Interviewer: The target is an IclR regulatory protein from an unclassified Nocardioides: MNSRSSRPRAISRMGTRLPLHATGVGKVLLAHAPADVRDRVLGELAAVTPDTVTSRRVLAGQLERVRRDGYATTTEEMTLGASSVAVPVQVDGATVAAMGVVVADFRRHRARLLAGLLVAAAGVGRGLGQAPS

The starting nanobody, numbered sequentially, is: DVQLVESGGGVVQPGGSLRLSCVASGYTSSIYYMGWYRQAPGKEREKVAHISSDGSTYYADSAKGRFTISRDESKNTVYLQMNSLRPEDTAAYYCRALDYEDPYKYWGQGTLVTVSS

Here is the predicted structure of the unmutated complex.
């Protein structure tokens, strides 16, 4: 699941313990969630830091960008001094998880981190789609 | 891209008021907050207030009740009305546009506020 060092769960299935709107992986999950689930979260946006996005309209616009661009970023929304970038893990075109990293200086390494995440997420998605049921 | 120009700083006595302005050119839809930050000599830069693209506002505890942030969309201008100023409000005040792709990209050059008797 999701920690400062990424590893396999990566998943928080415990959205009630993590503020989904304030993390990169959370924004990826919200962007691809069913509308009723997304609307419920958008109704209760707590500030974790002064920079947390707490406007429903602002967040909805960011989630549309996530769907369009295929990744999410956050800067200082969960922890001051920290940024995150996350991408969806997809099986047969459906987003089933999110994968991300948290770093102190995202800007210097943005393109490399994003490229690495996209490759890793594609690999995980292929493995999940091929797993015996 | 976005350029931010601040004005309205100056010298004022304790209890006085100043109104800061930040004119934005090149505004884009990826800007989600416009805000004011300040940095006193020898201290770290700190957030004072922001206004979102939908008009909602945030104030740091040090600003609540004394400062008001507002926006004039027709002029692409964000204001910070500062009332009941105190010597500890003395700082360089910076306008910032928080862009989703790079929230640190757009800063003004700063305007100095000095509160002294």
């Amino acid at each position: 699941m999701n920690s400062r060092s990424s590893r396999p769960r990566a998943i928080s299935r415990m959205g009630t313990r993590l503020p989904l709107h304030a993390t990169g992986v959370g924004k990826v999950l919200l962007a691809h969630a069913p509308a009723d689930v997304r609307d419920r979260v958008l109704g209760e946006l707590a500030a974790v830091t002064p920079d947390t996005v707490t406007s429903r309209r602002v967040l909805a616009g960011q989630l549309e960008r996530v769907r369009r661009d295929g990744y999410a970023t956050t800067t200082e929304e969960m922890t001051l001094g920290a940024s995150s970038v996350a991408v969806p893990v997809q099986v047969d075109g459906a987003t089933v998880a999110a994968m991300g990293v948290v770093v102190a200086d995202f800007r210097r390494h943005r393109a490399r981190l994003l490229a690495g995440l996209l490759v890793a997420a594609a690999g995980v998605g292929r493995g999940l789609g091929q797993a015996p049921s | 891209d976005v350029q931010l120009v601040e004005s309205g700083g100056g010298v004022v006595q304790p209890g006085g008021s100043l109104r800061l302005s930040c004119v934005a050119s090149g505004y884009t839809s990826s800007i989600y907050y416009m805000g004011w930050y300040r940095q006193a000599p020898g201290k770290e830069r700190e957030k004072v207030a922001h206004i979102s693209s939908d008009g909602s506002t945030y104030y740091a505890d040090s600003a609540k009740g004394r400062f008001t942030i507002s926006r004039d969309e027709s002029k692409n201008t964000v204001y910070l009305q500062m009332n009941s100023l105190r010597p500890e409000d003395t700082a360089a005040y910076y306008c910032r546009a928080l862009d989703y792709e790079d929230p640190y990209k757009y800063w003004g050059q700063g305007t100095l506020v000095t509160v002294s008797s």

Designer: All structures and binding effects here are computed rather than measured, and may be mistaken.

Interviewer: What does Y32→R do in the binder's CDR1?

Designer: Y32 rests against target V53 and V58. The mutation brings a large predicted loss, with no reliable binding pose. A charged side chain probably suits those nonpolar valines poorly.

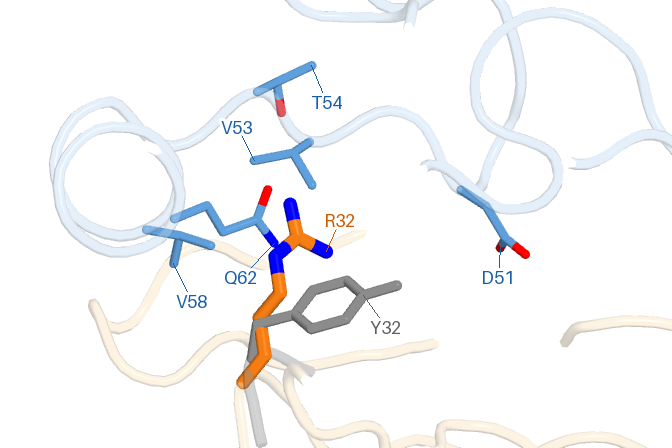
Y32→R overlaid on the earlier pose, with the old side chain gray, the new one orange, and target V53, V58 and Q62 blue. Only one of the repeated predictions is pictured each time, with dashes for its possible hydrogen bonds; a bond that most other predictions lack is treated as absent in the text.

Interviewer: And Y100→H, in CDR3?

Designer: Y100 lies against target Q62 and hydrogen-bonds to T73 through both its backbone and its side chain. This variant underperforms in silico, and its placement is uncertain. Histidine may be too short to reach the T73 backbone as tyrosine does.

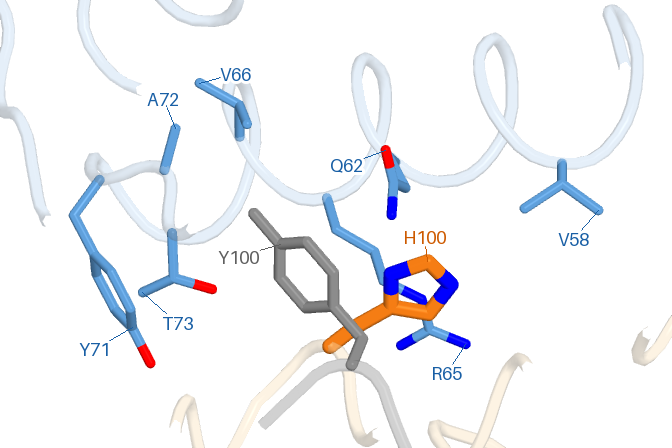
Y100→H beside target Q62, R65 and T73.

Interviewer: What about S30→W in CDR1?

Designer: S30 only grazes target R65. Tryptophan is expected to reduce affinity sharply. No dependable pose emerges, and so slight an original contact leaves the cause unclear.

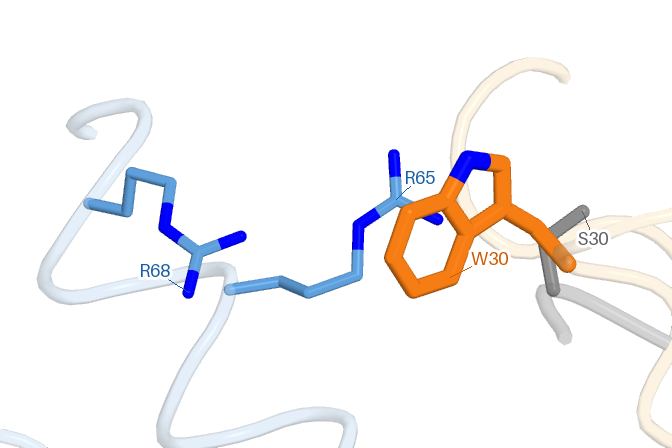
S30→W near target R65 and R68.

Interviewer: How does E101→G fare in CDR3?

Designer: E101 forms a salt bridge and a backbone hydrogen bond with target R110 and hydrogen-bonds to Y71, though it sits near the like-charged D69. Glycine gives a large predicted loss and no settled pose. Removing the side chain probably sacrifices its polar contacts and loosens the loop.

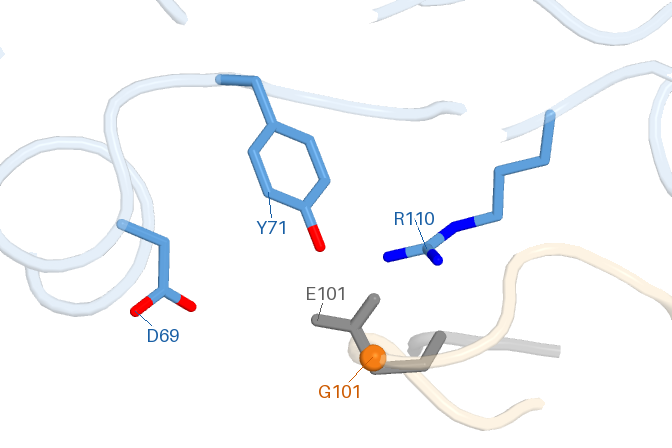
E101→G with target D69, Y71 and R110.

Interviewer: What happens with Y58→W in CDR2?

Designer: Y58 leans on target P50. The variant outperforms the starting design in silico and becomes the template, the design that further mutations build on. W58 meets the same proline, and its broader ring plausibly covers it better.

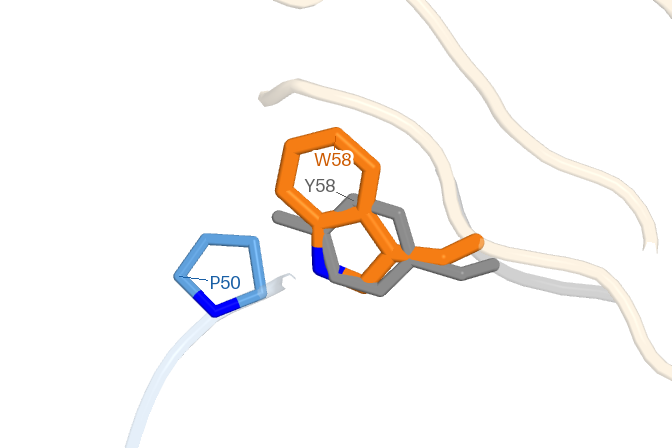
Y58→W next to target P50.

Interviewer: And E101→Y on that template?

Designer: Here E101 makes salt bridges with target R65 and R110, still bonded to Y71 and close to D69. The result is a large predicted gain, and Y101 joins W58 in the template. The tyrosine packs against target R65 and D69, hydrogen-bonds to D69 and keeps the backbone bond to R110. Binder S29 also regains a backbone bond to R65. Replacing charge repulsion with packing and a hydrogen bond seems to outweigh the lost salt bridges.

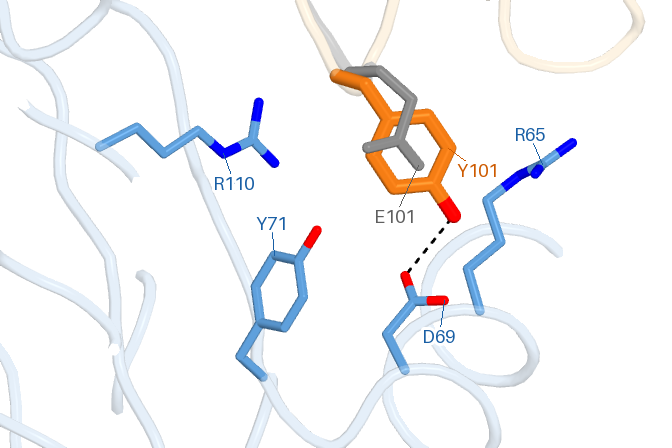
E101→Y among target R65, D69, Y71 and R110.

Interviewer: What comes of L98→I in CDR3?

Designer: L98 makes only glancing contact with target D51. Isoleucine underperforms badly in silico, leaving the binding mode unresolved. The contacts don't explain this, though branching nearer the backbone might disturb the loop.

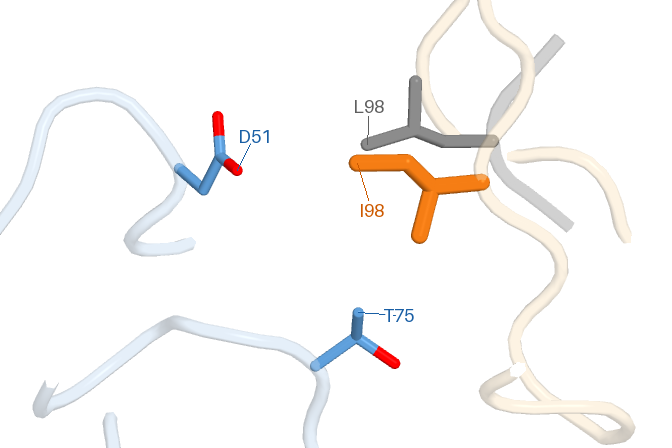
L98→I near target D51 and T75.

Interviewer: And P103→H, in the same loop?

Designer: P103 sits against target T75. Histidine is expected to reduce affinity greatly, and the binder cannot be placed reliably. Proline's rigid ring may hold the loop in a shape that fits this strand.

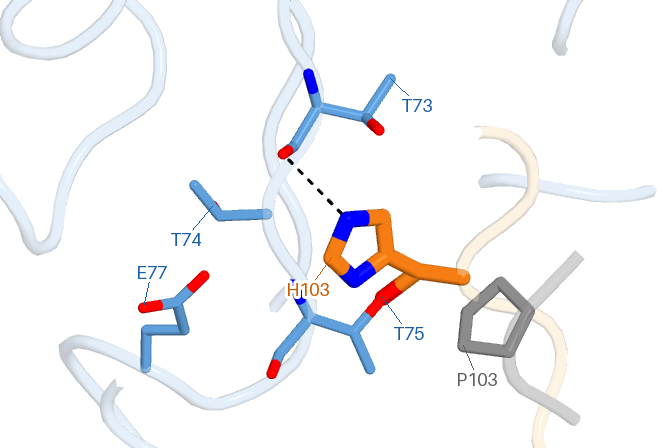
P103→H beside target T73, T74, T75 and E77.

Interviewer: What does Y100→L do?

Designer: In this template, Y100 contacts target Q62 and R65 and retains its hydrogen bonds with T73. The predicted loss is large, with no trustworthy pose. Leucine has neither the flat ring nor the hydroxyl, and both may matter.

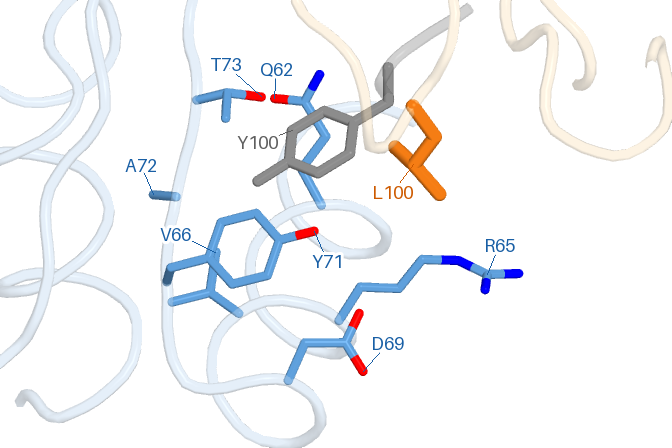
Y100→L with target Q62, R65 and T73.

Interviewer: How about the pair Y33→V/Y100→L?

Designer: Y33, in CDR1, lies against target D51 and hydrogen-bonds to the T52 backbone, while Y100 engages target Q62, R65 and T73. The pair underperforms severely in silico and finds no clear pose. Y100→L alone already does that, so the valine's own effect is unknown.

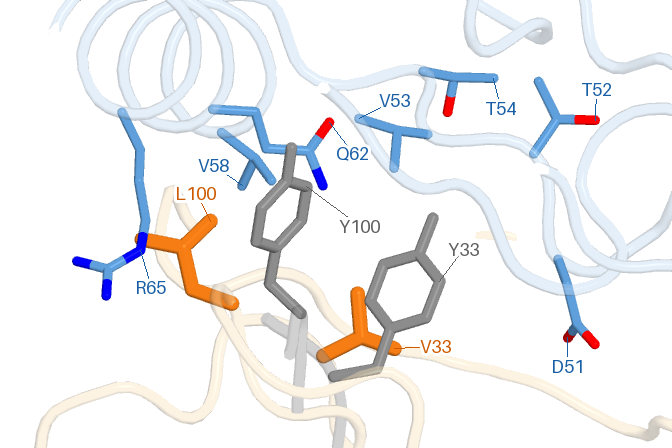
Y33→V/Y100→L among target D51, T52, Q62 and R65.

Interviewer: What about S29→W in CDR1?

Designer: S29 hydrogen-bonds to target R65 through both backbone and side chain. Tryptophan gives a predicted loss. It keeps only the backbone bond, and binder Y100 loses its own backbone's bond to target T73. The missing hydroxyl at position 29 is a likely contributor.

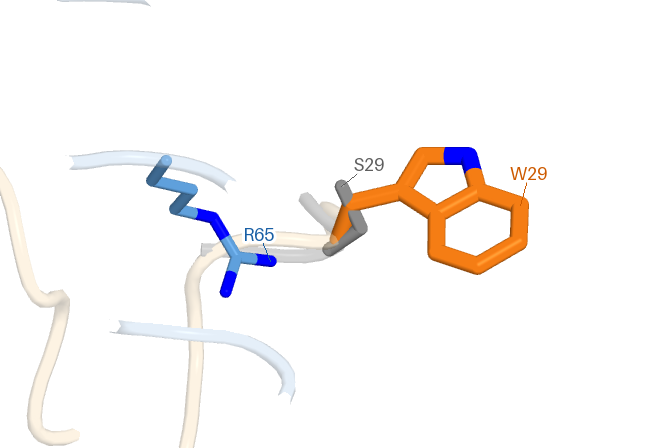
S29→W next to target R65.

Interviewer: And Y100→F?

Designer: The Y100 ring lies against target Q62 and R65, and its hydroxyl bonds to the T73 backbone. Phenylalanine is expected to reduce affinity. It preserves the packing and the bond from its own backbone, but the hydroxyl's bond is gone, which suggests that this bond is useful.

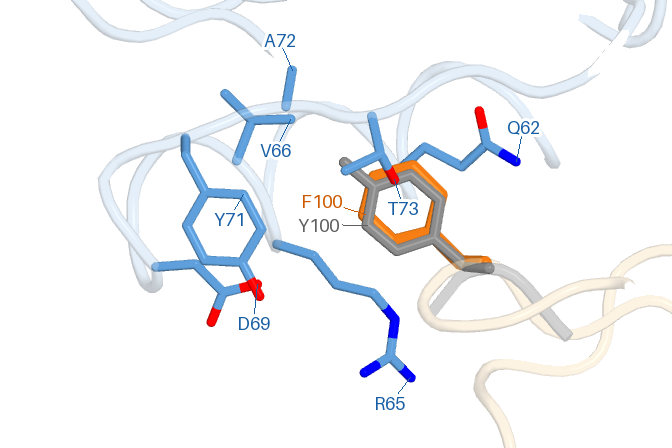
Y100→F beside target Q62, R65 and T73.

Interviewer: How does Y101→L/K105→E turn out?

Designer: Y101 engages target R65, D69 and R110, while K105, also in CDR3, just brushes target R107. Together the mutations bring a large predicted loss and an uncertain pose. Losing the tyrosine's ring and hydroxyl could explain it, but the charge reversal cannot be separated out.

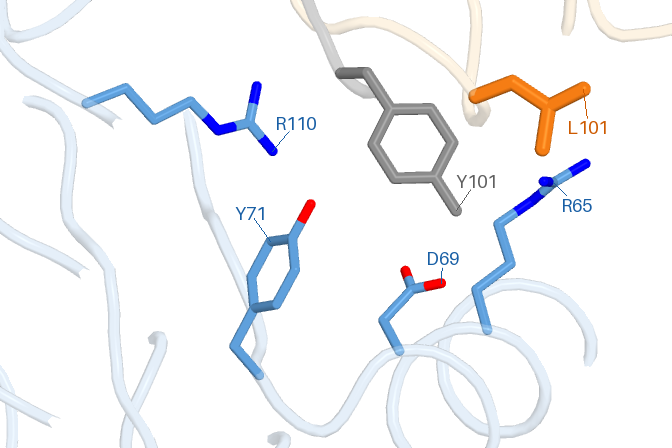
Y101→L overlaid on the earlier pose, with target R65, D69, Y71 and R110.

Interviewer: And D54→I/K105→F?

Designer: D54, in CDR2, hydrogen-bonds to target S55 and rests against R57, and K105 skims target R107. This variant heavily underperforms the template in silico, with no convincing placement. Isoleucine cannot make the aspartate's hydrogen bond, although either mutation could be responsible.

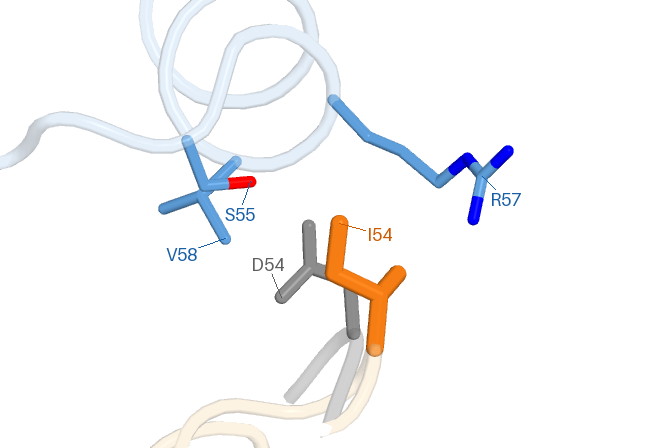
D54→I overlaid on the earlier pose, with target S55, R57 and V58.

Interviewer: What happens with Y101→N?

Designer: Y101 packs against target R65 and D69 and hydrogen-bonds to D69 and R110. Asparagine is expected to reduce affinity substantially. Only the backbone bond to R110 survives at this position. Elsewhere, binder R96 gains a salt bridge with target D51, and binder Y104 gains packing against target E76, apparently without compensating. A small polar group seems unable to replace tyrosine's reach and surface.

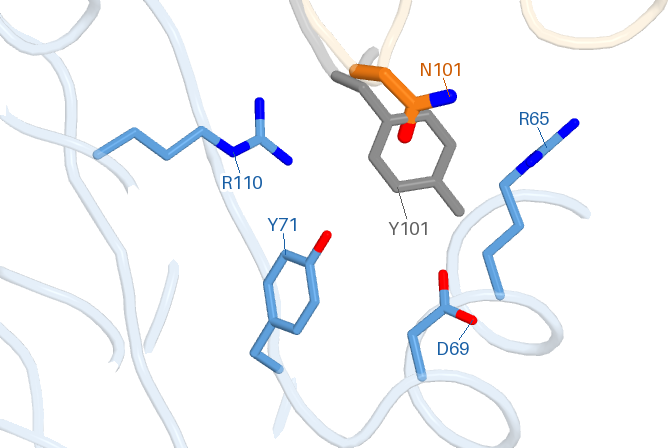
Y101→N among target R65, D69, Y71 and R110.

Interviewer: What about S52→D in CDR2?

Designer: Binder S52 has only marginal contact with target V58. Aspartate produces a large predicted loss, and the pose is undetermined. Placing a charge beside that valine may be costly, but the contacts offer little evidence.

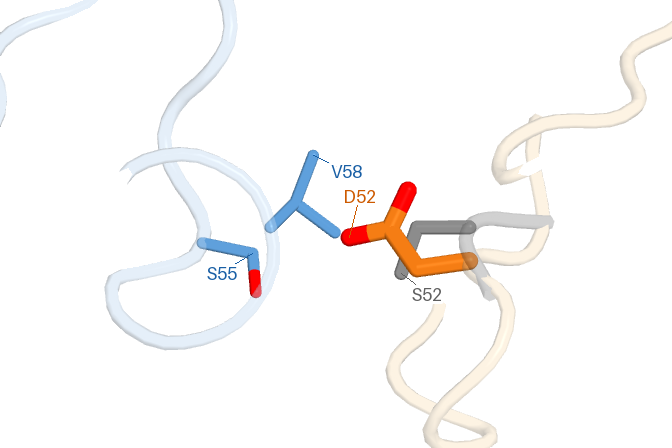
Binder S52→D near target S55 and V58.

Interviewer: And S29→T/Y33→F?

Designer: S29 hydrogen-bonds to target R65, while Y33 touches target D51 and bonds to the T52 backbone. The pair is expected to enhance affinity, and both mutations enter the template. T29 keeps serine's bonds to R65. F33 gives up the T52 bond but packs against target V53 as well as D51, and binder Y100 loses its own backbone's bond to target T73. Added nonpolar packing may explain the gain, though neither mutation can be credited alone.

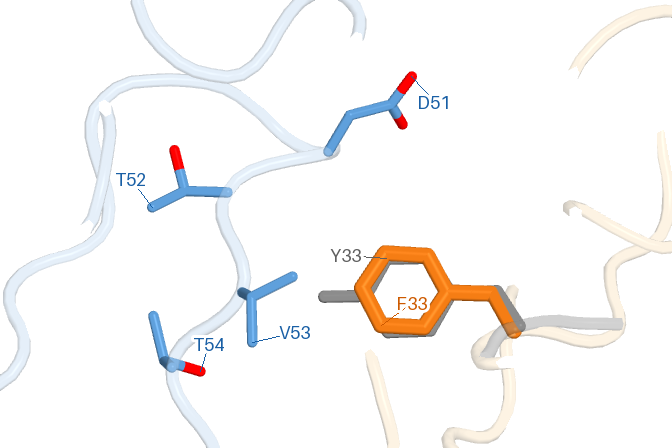
Y33→F beside target D51, T52, V53 and T54.

Interviewer: Which design comes out best overall?

Designer: The one carrying S29→T/Y33→F/Y58→W/E101→Y, which far outperforms the start in silico and has a confidently modelled interface: DVQLVESGGGVVQPGGSLRLSCVASGYTTSIYFMGWYRQAPGKEREKVAHISSDGSTWYADSAKGRFTISRDESKNTVYLQMNSLRPEDTAAYYCRALDYYDPYKYWGQGTLVTVSS

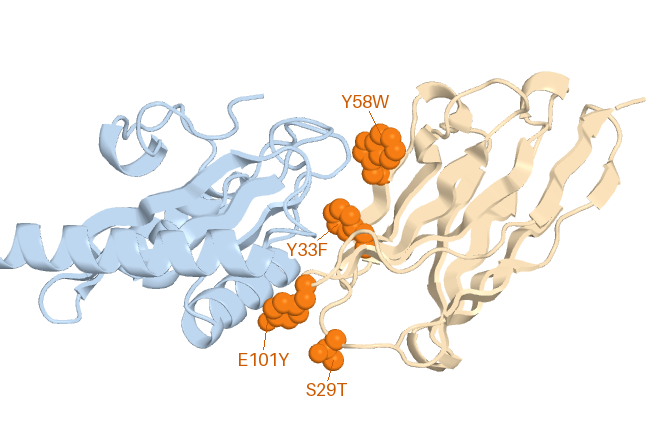
The whole final complex, with the target pale blue, the binder pale orange, and side chains that differ from the start as orange spheres.

Interviewer: What does this target want from a binder?

Designer: In CDR3, the predictions favor tyrosine at both 100 and 101, each offering a ring for packing and a hydroxyl for bonding. Y100 lies on target Q62 and R65 and reaches the T73 backbone, while Y101 covers target R65 and D69. Proline is favored at binder 103, against target T75.

In the other loops, they favor aromatic side chains: W58 on target P50, Y32 on target V53, and F33 on target D51 and V53. F33 is supported only together with T29, whose small hydroxyl-bearing side chain bonds to target R65.

The modelled interface also retains binder K47 paired with target D51, binder D54 at target S55 and R57, and binder Y104 at target T75, E76 and R107, though no variant isolates their contributions.

The predictions argue against smaller side chains at binder 100 and 101, arginine at 32 or aspartate at 52 near the target's valines, and tryptophan at 29 or 30. They also suggest caution with binder S30, S52 and L98, which hardly contact the target yet each show a large predicted loss for the mutation tried.